Client: The site on the transcriptional regulator MraZ mixes acidic and basic side chains with exposed hydrophobic ones. How does a nanobody cover such a surface without stranding charges away from water?

The target sequence is: MTREFFGDAHNKVDAKGRVSIPASYRRVLQAGDPEWKEGLNPNLVIVYGDKSRNFLECFTMEAIAEVQAKIRKKPRGSKQRRALQRLYNGNAYPTSVDETGRLVLPKKLIEKIGLDGIAYFIANGDTFEIWNPETYEQEEYGDLEADDDFDPNADPSIYLDGDEEE

The starting nanobody is: QLQLVESGGGLVQPGGSLRLSCEASGFDFDNAYMAWYRQAPGKQRELVAFIIPGGIGFYADSVKGRFTISRDNAKNTVYLQMNSLRPEDTAIYYCAKIRGSLSSITPSYWGKGTPVTVSS

Predicted starting complex, target first:
Amino acid sequence: MTREFFGDAHNKVDAKGRVSIPASYRRVLQAGDPEWKEGLNPNLVIVYGDKSRNFLECFTMEAIAEVQAKIRKKPRGSKQRRALQRLYNGNAYPTSVDETGRLVLPKKLIEKIGLDGIAYFIANGDTFEIWNPETYEQEEYGDLEADDDFDPNADPSIYLDGDEEE
Amino acid sequence: QLQLVESGGGLVQPGGSLRLSCEASGFDFDNAYMAWYRQAPGKQRELVAFIIPGGIGFYADSVKGRFTISRDNAKNTVYLQMNSLRPEDTAIYYCAKIRGSLSSITPSYWGKGTPVTVSS
């Protein structure tokens, strides 16, 4: 089983904030969770970010550990490391997917991204994203003017690397 | 409606300085992640620097210590101050709006670019 997510879905969010995730996503979360065993719920970390972010970014435990390792390479006390720690540790919500394949989103996160009964799930490599569907359409269609002669999926680690302590 | 207009490029000698500007319109600039990319002849565009809404800049290793990204939200403008320029910095420089994710940098819109030539 790969450690990457594939596909998209629209799923209903109930009044308690519960939402089913795509079934294949649960298996990817299991594969990416070093502590997972049969009978346990797979863990994930939801990074909700600063006020500029209109979506939730959901990491496998392996994927978030890689981000955290890269952040630790930056000098302790630097503005860059502090900013990254606030975004990836401070503005993050550890949770799990239950045995029925449901995720419980706190009211704070539902309000932050403006969910209104329906959540849109889309894979993004070793993460997946949760959006308000209307927000996703507006941002995707409004942003499709990008030039196609570059690599828009360049490895994000170029801003997480460097400034390593010896 | 969304627009990014770069300016400030030109011909400069090695060791010189330039300041690039990018005027933005058509989106909520104050909360946007903004970036500078560059494309040398025959190469793919590469990320040079980006700046988050709080004003903290992040840099590629090749420009760290020489370039400074900044923003002026009142003017909807992002800047790239380029010091100690080298012939290797020769490229077309592009302003970009990027998504607010550091794990998945996806430029969502580009300016037309401003050429920078560093040559004797």

Consultant: That is a question for each position, comparing every mutant with the incumbent, the best design so far. All structures and outcomes here are computed, and none is measured. Numbering runs sequentially along each chain, with no antibody scheme.

Client: Take N31D+S101G. In the binder, N31 of CDR1 rests against target S52, and S101 of CDR3 hydrogen-bonds to target E57.

Consultant: The predicted effect is negative. D31 contacts target K51 and S52, while G101 only grazes target R53 and F55. The pose shifts, and binder G100 loses its backbone bond to target R53. The lost hydrogen bonds may explain this, though neither mutation is isolated.

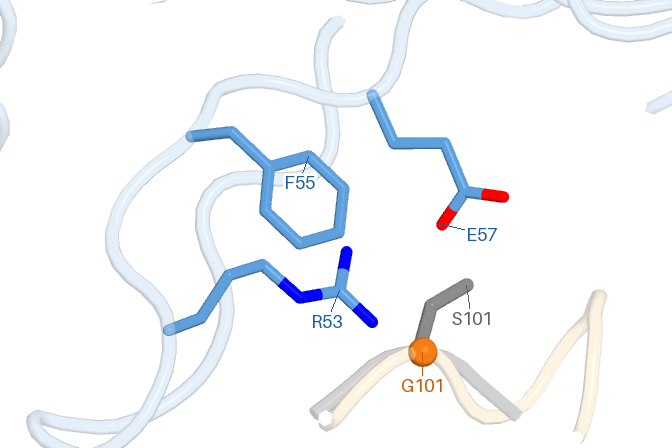
S101G is shown near target R53, F55 and E57, with the old residue gray, the new orange and the target's blue. In every panel, a dashed line is a polar contact in that particular model; the text goes by what most predictions agree on, which may be fewer bonds.

Client: What about G57P+T106R? G57 in CDR2 makes a backbone hydrogen bond to target Q80, and T106 in CDR3 brushes target N153.

Consultant: This mutant is superior by the score and becomes the incumbent. In a shifted pose, P57 keeps the bond, R106 hydrogen-bonds to target N124 and forms a salt bridge with target E129, and binder L47 gains a backbone bond to target Y159. Charge pairing and a stiffer CDR2 could both contribute.

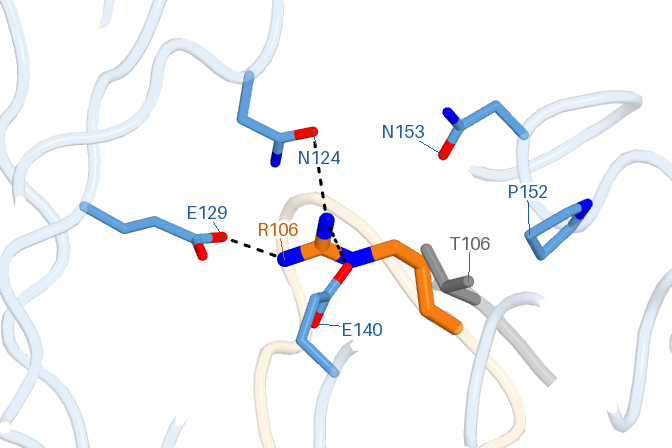
T106R is shown with target N124, E129, E140 and N153.

Client: And Y33N+P107E? Y33 in CDR1 hydrogen-bonds to target D50 and lies against it and S52. P107 in CDR3 scarcely reaches target D143.

Consultant: The pair is expected to reduce affinity sharply. N33 bonds to target S52 instead, E107 finds no steady partner, and the binder shifts, losing contacts with target Y159. Either removing the ring or adding a carboxylate near an acidic surface could be responsible.

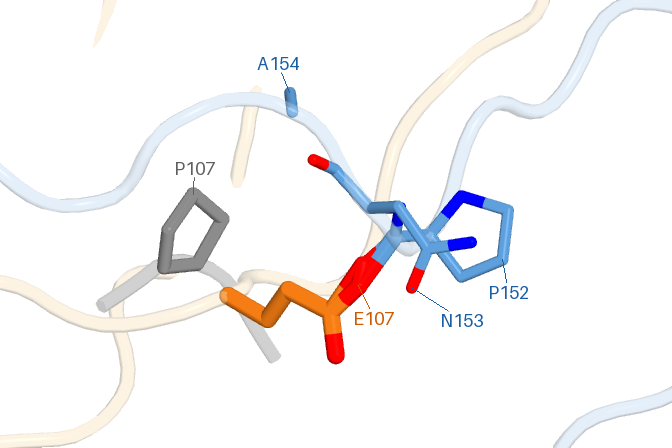
P107E appears near target P152, N153 and A154, with the old binder overlaid on the new pose.

Client: I105 in CDR3 sits against target Y159. How does I105Y fare?

Consultant: It is inferior by the score. Y105 meets target P156 instead, and two salt bridges disappear, binder R45 to target D149 and binder R106 to target E129. The larger ring probably fits at its neighbors' expense.

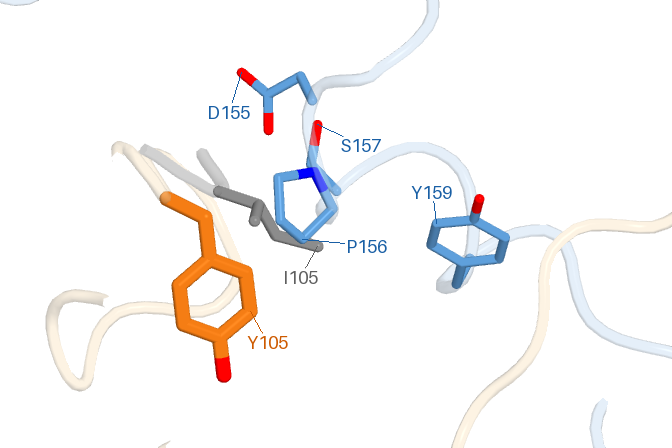
I105Y is drawn beside target P156 and Y159.

Client: F58 in CDR2 covers target Q80 and L84. What does F58M do?

Consultant: It is predicted to be very harmful, and the binder can no longer be placed reliably. There are no new contacts to interpret, but a flexible methionine may be a poor substitute for a flat ring against this helix.

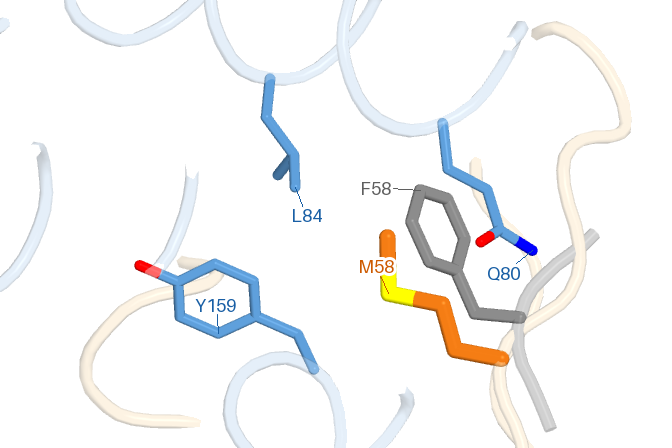
F58M is shown with target Q80, L84 and Y159.

Client: Consider L102R. This CDR3 leucine nestles among target L84, L87 and Y88, with a backbone bond to the tyrosine.

Consultant: The predicted effect is strongly negative. R102 keeps that bond, reaches target F59, V67 and L160, and pairs with target D126, but leaves L84 and L87 as the pose moves. One salt bridge probably cannot repay the cost of putting a charge among hydrophobic groups.

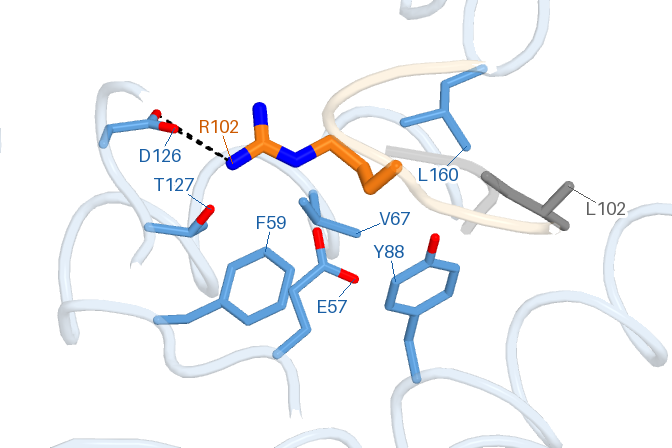
L102R appears among target F59, V67, Y88, D126 and L160.

Client: G100 in CDR3 has that backbone bond to target R53. What happens with G100R?

Consultant: By the score it is far inferior. No dependable pose emerges, so I can only infer that a long, positive side chain is unwelcome near target K51 and R53.

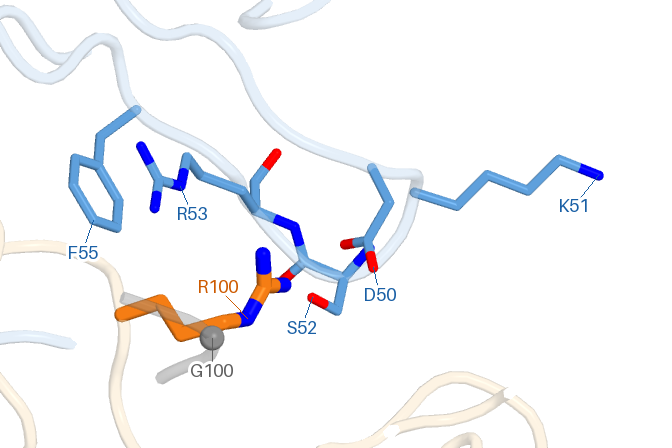
G100R is overlaid on the earlier pose, beside target K51, S52, R53 and F55.

Client: How about N31D+P57A? In the incumbent, N31 only skims target K51 and S52, and P57 makes the backbone bond to target Q80.

Consultant: Together they are expected to reduce affinity. D31 settles against target K51 and A57 retains the bond, but binder R45 loses target D149. Both mutants containing N31D fall behind, yet it never appears alone, and losing proline's rigidity could matter here too.

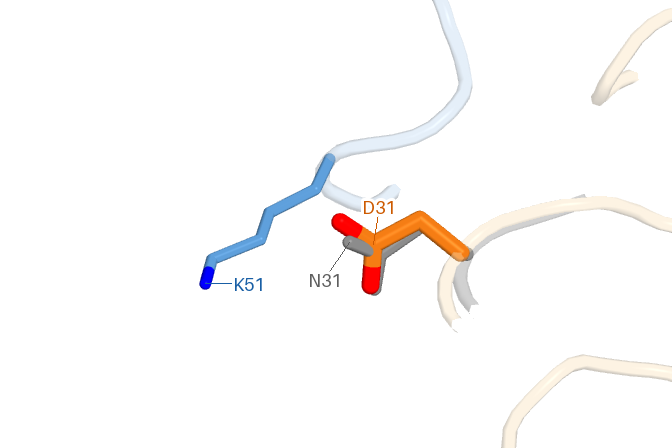
N31D is drawn next to target K51.

Client: What about Y33N alone, replacing the tyrosine that touches target D50 and S52?

Consultant: A large loss of affinity is predicted, with no trustworthy pose. Asparagine can hydrogen-bond, but presumably lacks the reach and surface needed here. This mutation could account for the earlier double mutant's result, leaving the effect of P107E unknown.

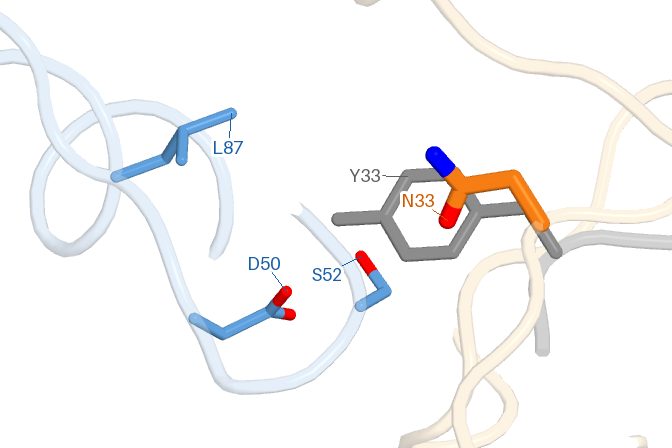
Y33N is shown with target D50, S52 and L87.

Client: And S101W, at the serine bonded to target E57?

Consultant: That is predicted to be harmful. W101 spreads over target G49, D50, R53, L87 and Y88, but the pose shifts, and both the E57 bond and binder G100's bond to R53 vanish. The glycine mutant loses the same two, suggesting that a small, well-placed hydroxyl is worth more than added surface.

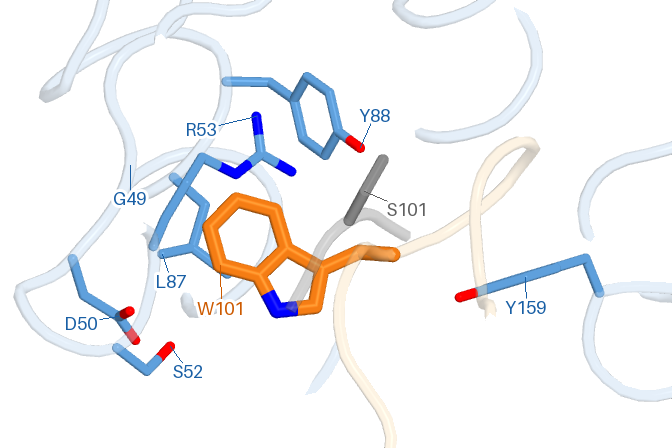
S101W appears among target G49, D50, R53, L87 and Y88.

Client: I56 in CDR2 leans on target K79 and Q80. Does I56V matter?

Consultant: It is predicted to be harmless but no real gain, so the incumbent stays. V56 keeps both contacts and adds target A83, although binder L47 and R106 lose their links to target Y159 and E129. Either branched hydrophobic residue seems adequate.

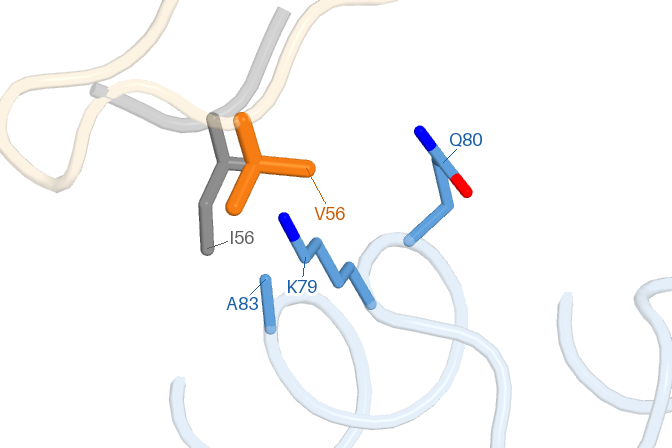
I56V is drawn against target K79, Q80 and A83.

Client: R106D reverses the charge of the residue engaging target N124 and E129. What follows?

Consultant: The mutant is inferior by the score. D106 hardly meets target N124, the salt bridge is gone, and the pose changes. Repulsion from target E129 and E140 is a likely reason, consistent with arginine suiting this spot.

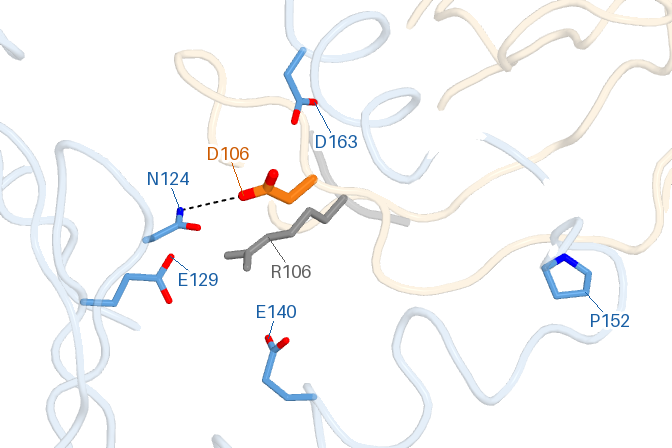
R106D is shown near target N124, E129 and E140.

Client: What of Y33R, where the tyrosine bonds to the acidic target D50 and touches S52?

Consultant: Its predicted effect is severely negative, and the complex has no reliable arrangement. An opposite charge is apparently not enough. Since asparagine also fares badly, the position probably needs the ring's shape along with its hydroxyl.

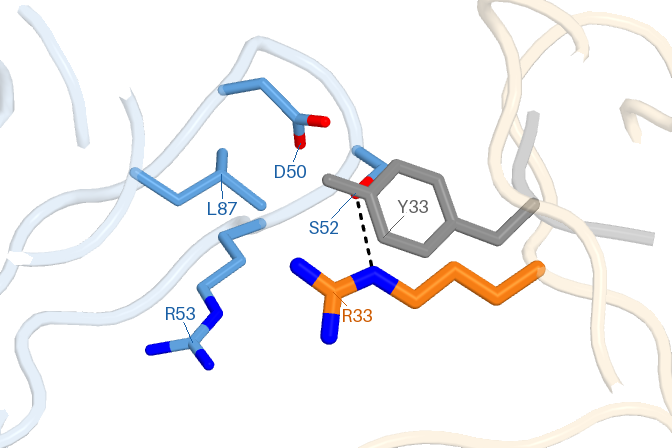
Y33R appears with target D50, S52, R53 and L87.

Client: P107 has just that faint contact with target D143. How does P107A compare?

Consultant: It is expected to enhance affinity, and joins G57P+T106R in the incumbent. A107 has no stable target contact, while binder L47 loses its bond to target Y159 and binder R99 leaves target W131. The contacts do not explain the gain.

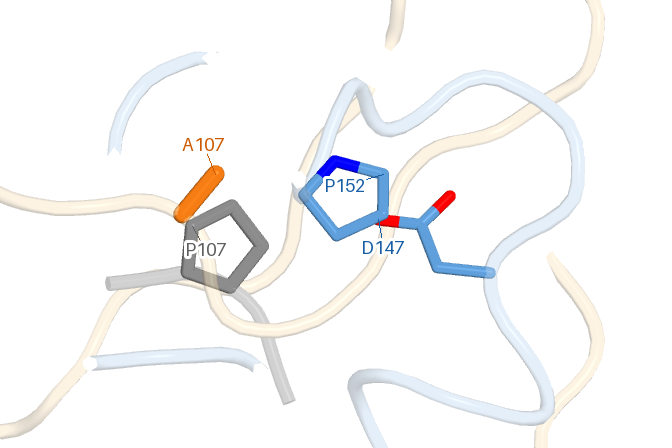
P107A is drawn with target D147 and P152.

Client: And G100P, at the glycine whose backbone bonds to target R53?

Consultant: This is predicted to be helpful and is carried forward. P100 preserves the bond and fits against target S52, R53 and F55. As the pose adjusts, binder S103 gains a hydrogen bond to target Y88, and binder Y33 parts from target S52. Unlike arginine, a compact, uncharged proline may fill the space while steadying the loop.

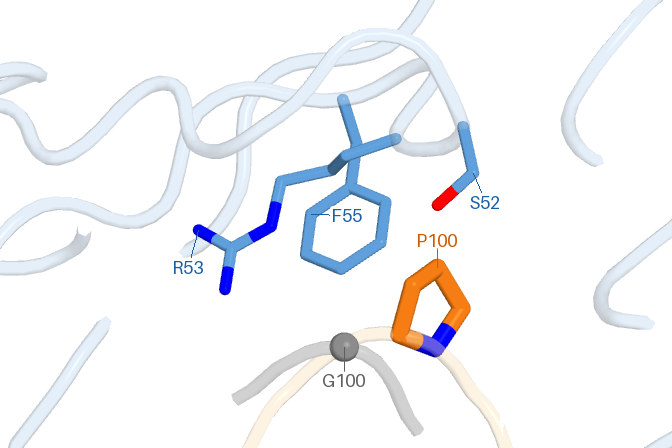
G100P is shown against target S52, R53 and F55.

Client: Which design is best overall?

Consultant: The one carrying G57P+G100P+T106R+P107A. It is far superior to the start by the score, and its interface is predicted with confidence.

Its sequence is: QLQLVESGGGLVQPGGSLRLSCEASGFDFDNAYMAWYRQAPGKQRELVAFIIPGGIPFYADSVKGRFTISRDNAKNTVYLQMNSLRPEDTAIYYCAKIRPSLSSIRASYWGKGTPVTVSS

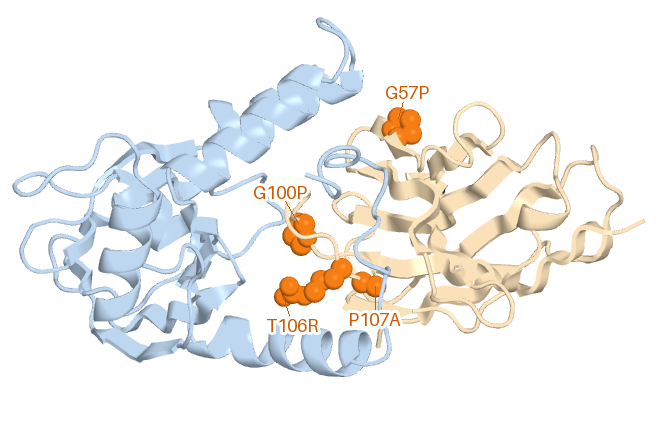
The whole complex shows the target in pale blue, the binder in pale orange and the mutated side chains as orange spheres.

Client: So what does this target want from a binder?

Consultant: The predictions favor a CDR3 matched to each patch: compact P100 against the target's S52–F55 loop, small hydroxyls at S101 and S103 for target E57, and hydrophobic L102 against target L84 and Y88. Positive side chains suit the acidic patch, where binder R99 pairs with target E129 and E140, and binder R106 ends up paired with E140.

Elsewhere they favor aromatic binder residues, Y33 at target D50 and F58 at target Q80 and L84, with framework Y37 and W110 covering target F150. Binder position 56 accepts isoleucine or valine, and 107 prefers alanine to proline, while P57 is supported only in combination. They argue against replacing the rings at 33 and 58, putting arginine at 100 or 102, adding bulk at 101 or 105, and placing an acid at 106.